The starting design is a 118-residue nanobody directed at a DUF6894 domain-containing protein from Microvirga.

Target sequence: MPRFYIDLRSHFGTTEDPEGVELPDIATAKAEALKIAASLSGNWAHLPPQYSADIRIEIMSEDLRPLLMIPYFEIASSSLESNLLDQQM

Starting nanobody: QVQLVESGGGLVRPGGSLRLSCAASGSDIRYYDMGWYRQAPGKQRELVARISNRGSTDYADSVKGRFTISRDNAKNAVYLQMNSLKPEDTAVYYCNAANAAIPGLEYWGQGTQVTVSS

In silico complex, binder last:
């Protein structure tokens, strides 16, 4: 299975994934990245604007080439959708 | 969202050793810079040791050579080995998790008491 590295980036800095994760494809890697983001914070939308403006996830290949970028608005909206599903269950 | 629970504190004689543990849950600590802070009565909370998410360490001058921070991402845990303990090390020790890309994302444990006394 291919290995993906799921990094967090902003103008304040980068949190590089030190281990990576083996997943079957990029679509699965994107879903995993959004799950990781949701576990980091339950309230992305309430981060102060000066901290949130350019937050993004970058999914990297095993060779550390960028494959996909997930922008802040998608992280925030995906986290809200996950919270609603949890409440309904 | 990360919950941090410290353990391993206690009463120890000067020159003794203790090992503090910080068990994390709710999120994978591989995305966090982790640290130990301490607060003695009447003093401000101060940094003791930090370890970055990639393993780089930093220590307060007062503990260099005596304390060692380590992390085990597989166990989702962080440790502080404290050797050659002195009465001035007496404090409540707190575990901290923070993220360099997201400065507002920070979590604290409730603390564990370390008392160094004759």
């Amino acid at each position: 299975m291919p290995r993906f590295y799921i990094d967090l980036r902003s103008h304040f800095g980068t949190t590089e994934d030190p281990e990576g994760v083996e997943l079957p494809d990029i679509a699965t890697a994107k879903a995993e990245a959004l799950k990781i983001a949701a576990s980091l914070s339950g309230n992305w939308a309430h981060l102060p604007p000066q901290y949130s403006a350019d937050i993004r996830i970058e999914i990297m290949s095993e060779d550390l080439r960028p494959l996909l970028m997930i922008p802040y608005f998608e992280i925030a909206s995906s986290s809200l959708e996950s919270n609603l599903l949890d409440q309904q269950m | 969202q990360v919950q941090l629970v410290e353990s391993g504190g206690g009463l120890v004689r000067p020159g003794g050793s203790l090992r503090l543990s910080c068990a994390a849950s709710g999120s994978d600590i591989r995305y966090y810079d982790m640290g130990w802070y301490r607060q003695a009565p009447g003093k401000q909370r101060e940094l003791v040791a930090r370890i970055s998410n990639r393993g780089s360490t930093d220590y307060a001058d007062s503990v260099k050579g005596r304390f060692t921070i380590s992390r085990d991402n597989a166990k989702n845990a962080v440790y502080l080995q404290m050797n050659s303990l002195k009465p001035e090390d007496t404090a409540v020790y707190y575990c901290n998790a923070a993220n360099a890309a997201i400065p507002g994302l920070e979590y604290w444990g409730q603390g564990t008491q370390v008392t160094v006394s004759s």

Each chain is numbered sequentially, without an antibody numbering scheme. Nothing here has been tested in a laboratory: structures and binding effects alike are computed.

The nanobody's CDR1 reaches from the target's acidic loop, around D17 and E19, to the helix carrying I36, S39 and L40. CDR2 meets the target's E16. CDR3 lies along the target's strands at L8 to S10 and T14 to T15, and extends to its W44, Y51 and I55. Each variant is built on the current lead, the best design so far, and all substitutions are in the binder.

## R30Q/Y31N/P103A

R30 forms salt bridges with the target's D17 and E19. Y31 hydrogen-bonds to the target's I6 backbone and D17 and rests on T15 and I36, while P103 lies against the target's F12 and Y51. Is R30Q/Y31N/P103A predicted to be beneficial, detrimental or neutral?

Strongly detrimental, with no reliable pose to inspect. Losing a charge and two rings at once probably strips away too much, though no single substitution can be blamed.

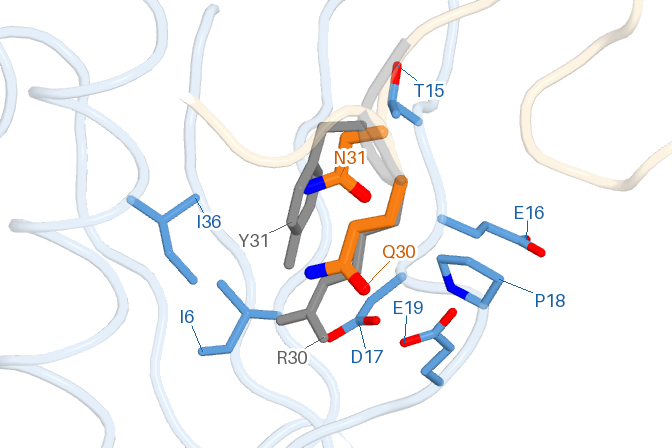
Y31N and R30Q overlaid on the earlier pose near the target's T15, D17, E19 and I36, with old side chains gray, new ones orange and target residues blue. Here and below, any dashes link polar atoms that lie close in one sampled model; the text goes by what most predictions agree on, which may be fewer bonds.

## G26D/R30S/N53L

G26 grazes the target's S39, R30 pairs with its acidic loop, and N53 hydrogen-bonds to its E16 backbone. Where does G26D/R30S/N53L land relative to the current lead in predicted binding?

Far below it, and its placement is uncertain. Serine cannot form salt bridges, nor can leucine's side chain hydrogen-bond, so the hold on the acidic loop may suffer twice.

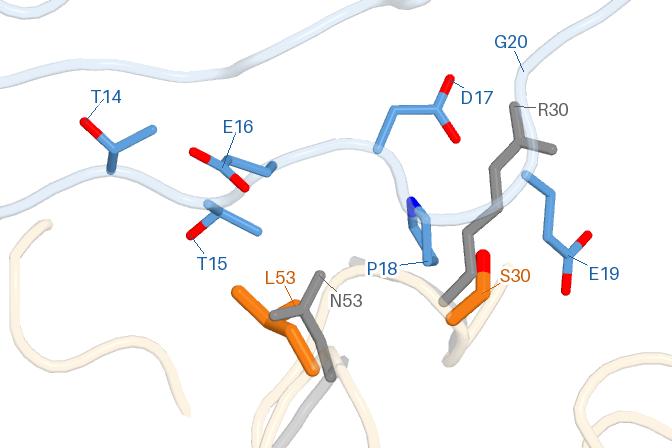
R30S and N53L overlaid on the earlier pose beside the target's E16, D17 and E19.

## D28I

D28, in CDR1, has no lasting contact with the target. Which direction does predicted binding move with D28I?

Upward. I28 only brushes the target's I36 and S39, but R30 gains packing against the target's E19, and Y31 against its I6. Removing a negative charge near an acidic surface may help, as may a better-seated CDR1. This variant becomes the current lead.

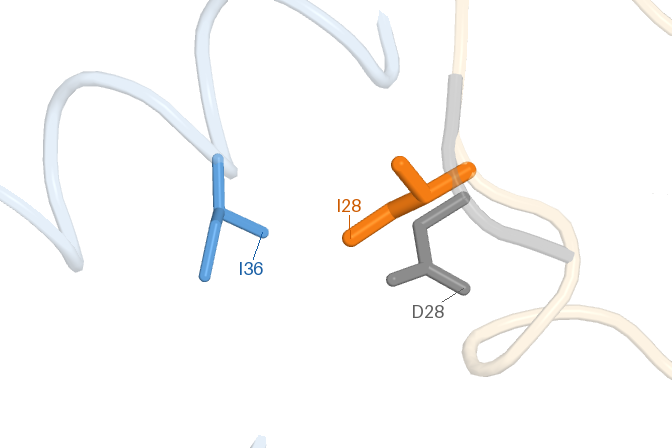
D28I beside the target's I36.

## N99Y

N99, in CDR3, touches and hydrogen-bonds to the target's T15. Suppose N99Y were present: would the nanobody be a poorer binder in the model?

Yes, a much poorer one. Y99 leaves T15 for the target's N43 and W44. Some new contacts form elsewhere, but S27, R30 and Y31 each lose packing, suggesting that the large ring is accommodated at CDR1's expense.

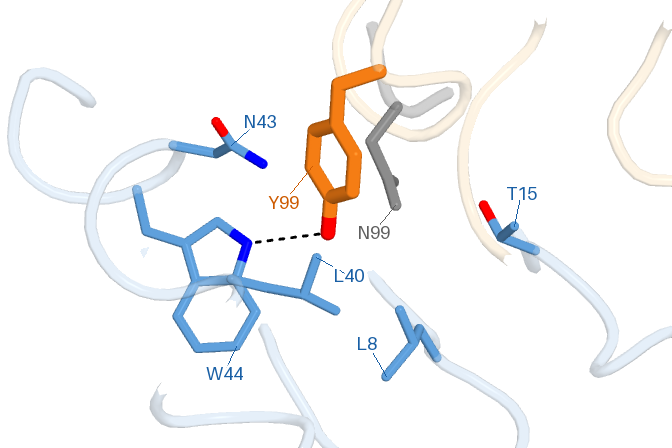
N99Y among the target's T15, L40, N43 and W44.

## S27K

S27 sits against the target's S39 and hydrogen-bonds to its backbone. Does S27K leave predicted binding increased, decreased or unchanged?

Essentially unchanged. K27 finds no stable partner and Y31 and A101 lose some packing, while the binder's Q1 gains a backbone hydrogen bond to the target's S39. The serine's contacts appear dispensable. The current lead stays.

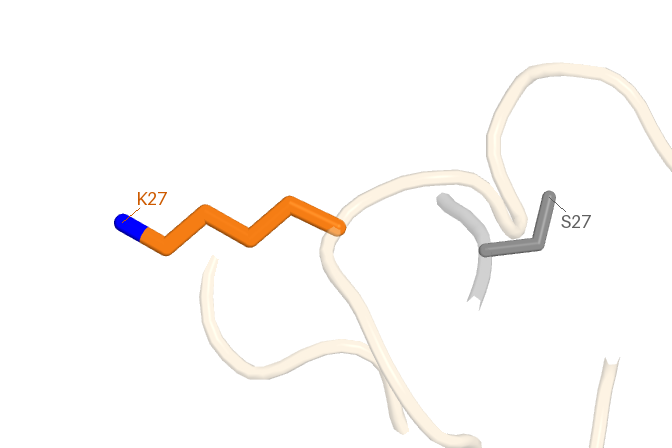
S27K with the old binder overlaid on the new pose, where no target residue is near enough to show.

## S27V

The same serine still meets the target's S39. Is S27V predicted to bind better than, worse than or the same as the current lead?

Much worse. Valine also loses S39, but lysine did so harmlessly, so that is unlikely to be the whole cause. Here Y31 loses packing on the target's I6 and L40, and Y32 loses its hydrogen bond to that L40. Valine's branching close to the backbone may distort CDR1.

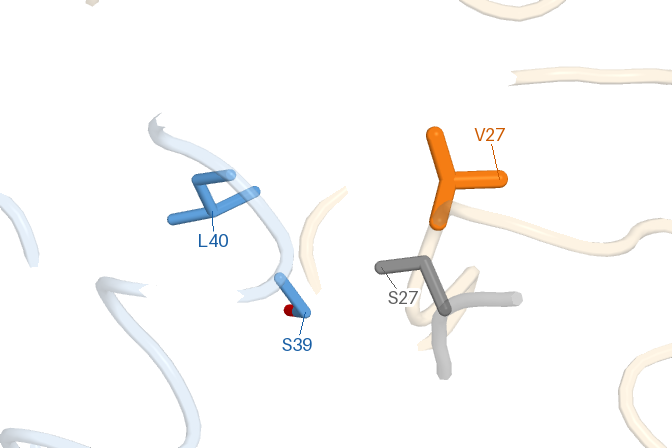
S27V near the target's S39 and L40.

## S27A/N99K/A101R

S27 contacts the target's S39, and N99 its T15. A101 nestles against the target's L8, R9 and T14, with a backbone hydrogen bond to S10. Which label fits the prediction for S27A/N99K/A101R: beneficial, detrimental or neutral?

Detrimental, by a wide margin, and no trustworthy pose emerges. Two long, charged side chains may not fit where CDR3 runs close to the target, but the three effects cannot be separated.

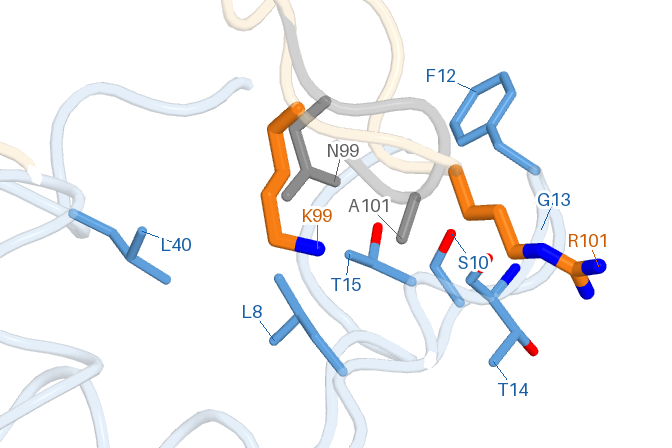
A101R and N99K overlaid on the earlier pose near the target's L8, S10, T15 and L40.

## A100V

A100 lightly touches the target's F12, G13 and T15. Where does the model place A100V relative to the current lead?

On par. Valine adds a faint touch on the target's T14, while S27 loses packing on the target's S39. The extra carbons seem to fit without gripping much, and the substitution is not kept.

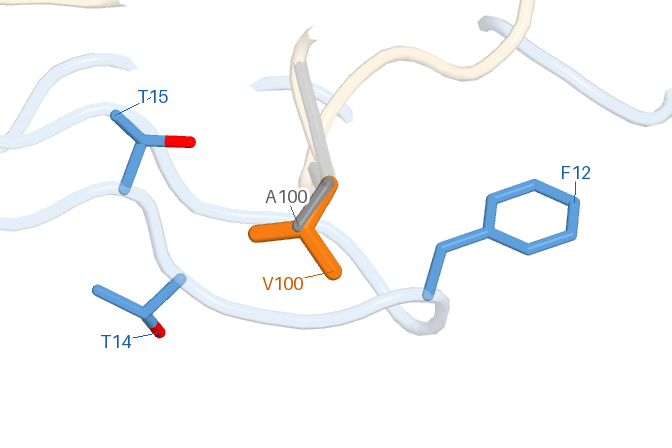
A100V beside the target's F12, T14 and T15.

## A101G

A101 is tucked against the target's L8, R9 and T14. Which way is binding expected to move with A101G?

Sharply downward. The backbone hydrogen bond to the target's S10 survives, but the packing vanishes, and Y32 and L105 lose contacts with the target's L40. The methyl group probably fills a small hollow, and glycine may also make CDR3 too flexible.

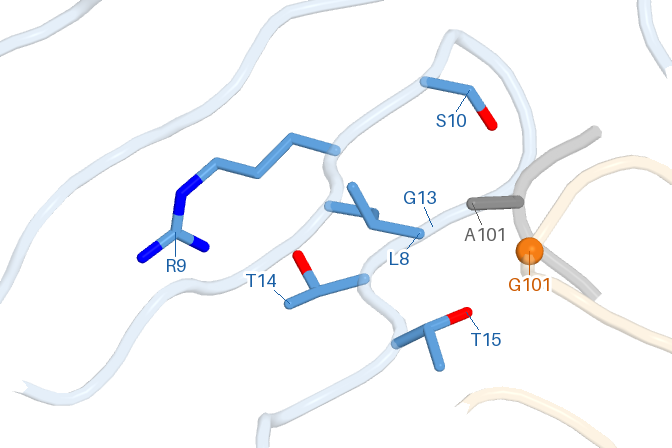
A101G against the target's L8, R9, S10 and T14.

## N53E

N53, in CDR2, hydrogen-bonds to the backbone of the target's E16. With N53E in place, would predicted binding be poorer?

Yes, poorer. E53 lies against the target's T15 and loses the hydrogen bond. Glutamate is longer, has no side-chain hydrogen to donate and brings negative charge toward an acidic loop, any of which could count against it.

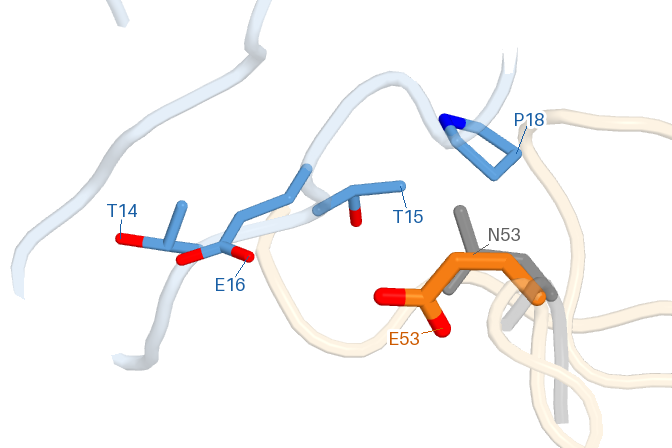
N53E near the target's T15 and E16.

## P103M

In the current lead, P103 rests on the target's F12. Is predicted binding increased, decreased or unchanged by P103M?

Decreased. Methionine reaches both F12 and Y51 on the target, while L105 loses contact with the target's S41. Proline's rigidity may be worth more to CDR3 than the added reach.

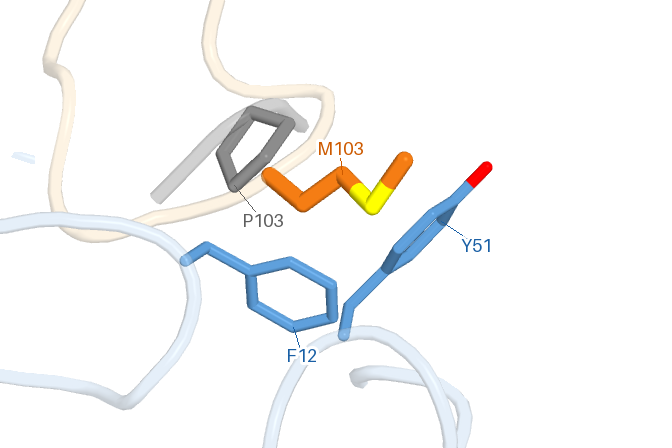
P103M beside the target's F12 and Y51.

## R30N/Y31I/R54G

R30 forms a salt bridge with the target's D17, and R54 with its E16. Y31 spans the target's I6, T15, D17, I36 and L40. Does R30N/Y31I/R54G come out better, worse or the same in predicted binding?

Far worse, with no dependable pose. Removing both arginines and a central aromatic ring plausibly undoes the charge pairing and the packing together, although their shares are unknown.

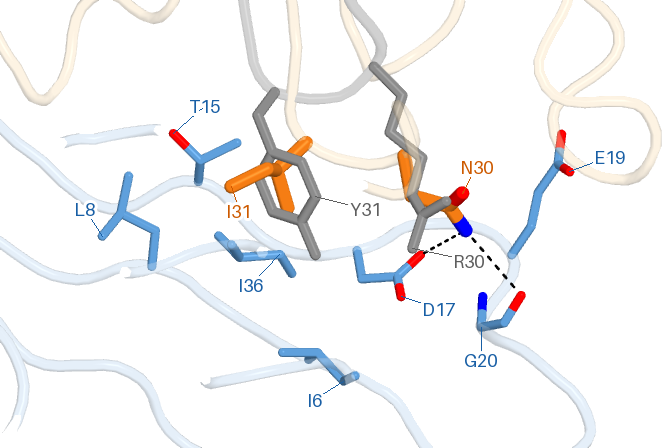
Y31I and R30N near the target's I6, T15, D17, E19 and I36.

## N99L/A100V/G104L

N99 hydrogen-bonds to the target's T15, A100 skims its F12, G13 and T15, and G104 just reaches its L47. Would the model call N99L/A100V/G104L beneficial, detrimental or neutral?

Beneficial. L99 meets the target's L40, V100 settles on its G13 and T14, and L104 covers its P48 and Y51. V100 and A101 both gain backbone hydrogen bonds to the target's T15, while Y31 and Y32 give up contacts with its L40.

More buried nonpolar surface and closer backbone pairing probably explain the gain. A100V was neutral alone, and neither leucine is tested alone, so the credit belongs to the set. All three enter the current lead.

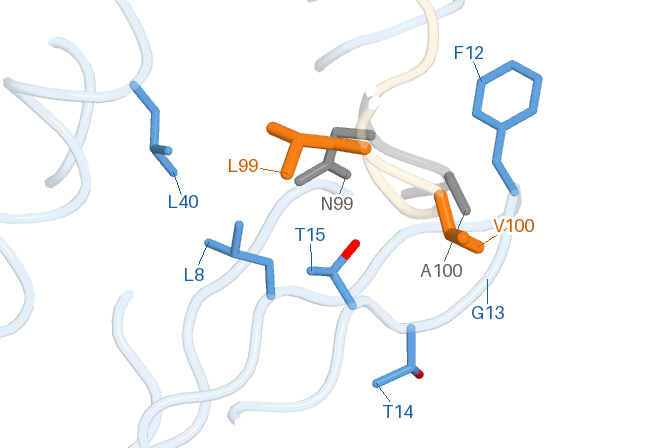
A100V and N99L beside the target's G13, T14, T15 and L40.

## Y31R

Y31 presses against the target's I6, T15, D17 and I36, hydrogen-bonding to the I6 backbone and D17. Where does Y31R fall against the current lead in predicted binding?

Well below it. Arginine keeps the backbone bond and forms a salt bridge with the target's D17, but loses packing on I6 and T15. The binder's S27 also lets go of the target's S39. A favorable charge apparently cannot replace a flat ring in this partly nonpolar site.

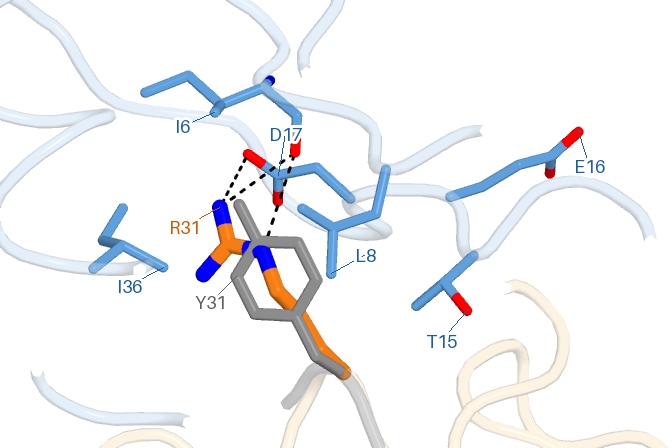
Y31R among the target's I6, T15, D17 and I36.

## N53K

N53 still holds the target's E16 backbone. In which direction does N53K move predicted binding?

Steeply downward. Lysine lies along the target's T15 and E16 with neither the hydrogen bond nor a salt bridge. Since glutamate also hurt, the site seems to prefer a short, neutral side chain to either charge.

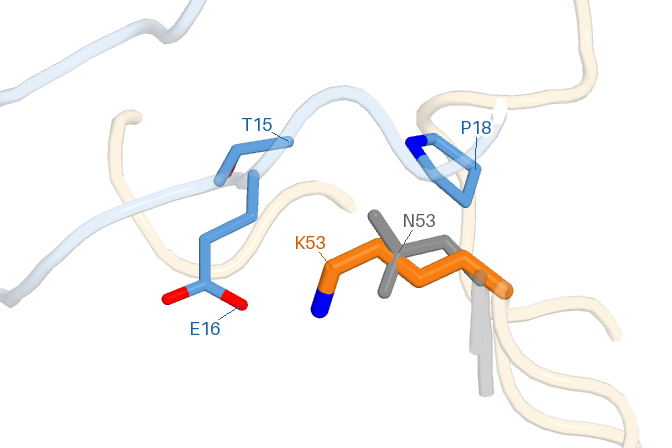
N53K near the target's T15, E16 and P18.

## N53D

Aspartate is nearly the same shape as the asparagine bonded to the target's E16 backbone. Suppose N53D were present: would the design be expected to bind less well?

Yes, less well. The hydrogen bond persists, so the contacts do not explain the drop. Repulsion from the target's nearby acidic residues is a likely cause.

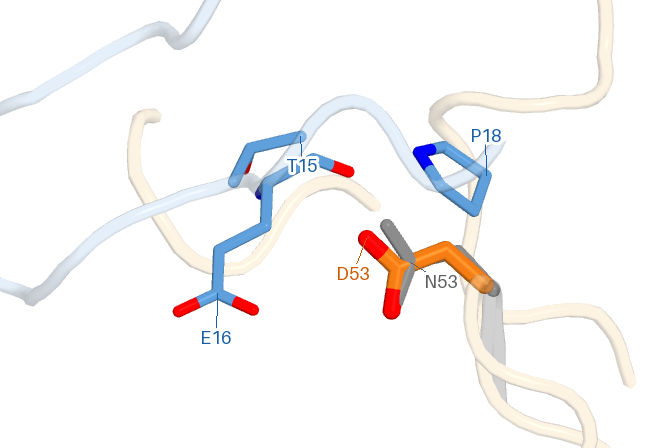
N53D near the target's T15, E16 and P18.

## L99F

L99 leans on the target's L40. Is the computed binding of L99F increased, decreased or unchanged?

Decreased. Phenylalanine touches both T15 and L40 on the target, and Y31 gains contact with the target's L8, but V100 loses its packing on the target's T14. Together with the earlier tyrosine, this suggests that an aromatic ring crowds the position.

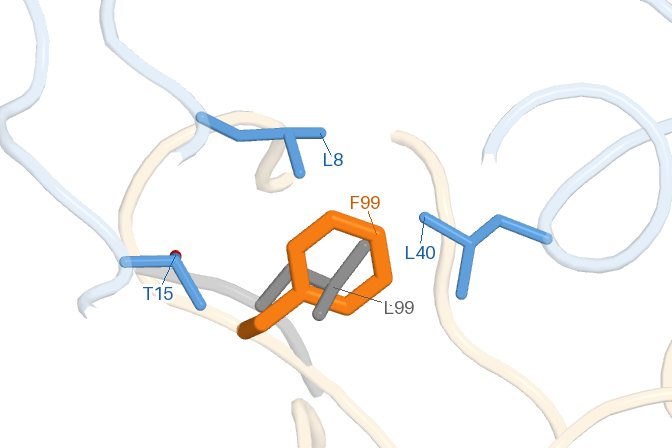
L99F among the target's L8, T15 and L40.

## Y31F

Y31 combines ring packing with hydrogen bonds to the target's I6 backbone and D17. Is Y31F better, worse or the same for predicted binding?

Better. F31 stays against the target's T15, D17 and I36 despite losing both bonds and the I6 packing, and S27 drops its bond to the target's S39 backbone. The contacts alone do not explain the gain; perhaps burying the hydroxyl cost more than its bonds repaid. Y31F joins the current lead.

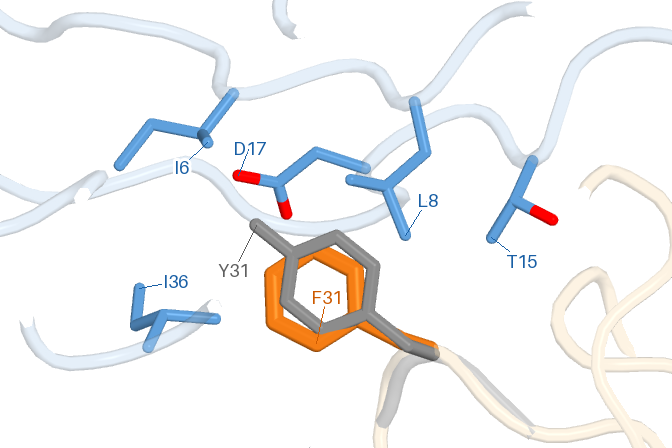
Y31F among the target's I6, T15, D17 and I36.

## R30L

R30 forms a salt bridge with the target's D17 and lies across P18 and E19. Is R30L beneficial, detrimental or neutral in the model?

Detrimental. Leucine preserves the packing but not the salt bridge, and the framework's N73 loses its hydrogen bond to the target's E19. The positive charge appears to matter here, and R30 stays.

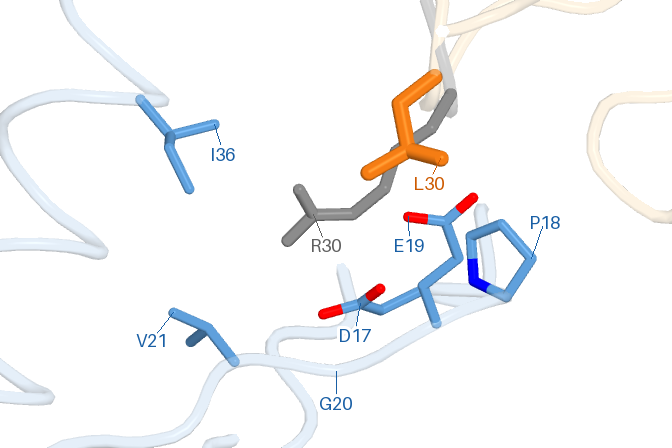
R30L beside the target's D17, P18 and E19.

## The resulting design

The best design overall carries D28I/Y31F/N99L/A100V/G104L. It is predicted to bind far better than the starting nanobody, with a confidently modelled interface.

Final sequence: QVQLVESGGGLVRPGGSLRLSCAASGSIIRFYDMGWYRQAPGKQRELVARISNRGSTDYADSVKGRFTISRDNAKNAVYLQMNSLKPEDTAVYYCNAALVAIPLLEYWGQGTQVTVSS

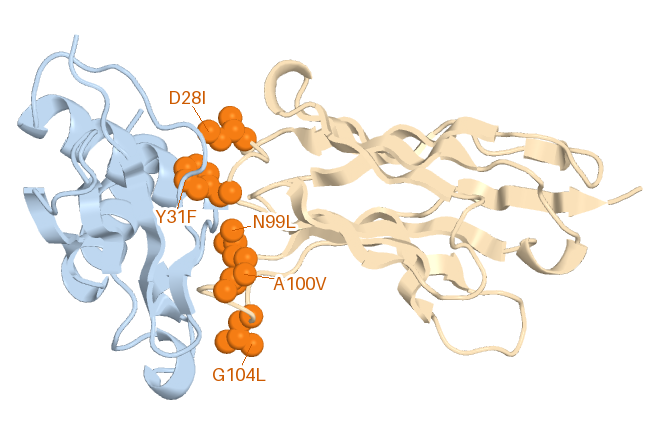
The whole final complex, with the target pale blue, the binder pale orange and side chains that differ from the start shown as orange spheres.

## What this target wants

At the target's acidic loop, the predictions favor arginine at binder position 30 and neutral asparagine at 53. The binder's R54 also pairs with the target's E16, though it is never changed alone. In the rest of CDR1, they favor phenylalanine at 31, against the target's T15 and I36, and isoleucine over aspartate at 28. Position 27 accepts serine or lysine.

In CDR3, the predictions favor closely fitted nonpolar side chains: alanine at 101, proline at 103, and L99, V100 and L104 as a group, with the backbone hydrogen-bonded to the target's S10 and T15. The untested I102 supplies packing against the target's W44 and I55.

They disfavor valine at 27, arginine at 31, either charge at 53, aromatic rings at 99, glycine at 101, methionine at 103 and loss of the charge at 30. An added contact or hydrogen bond is no guarantee of better predicted binding, especially when neighboring residues lose theirs.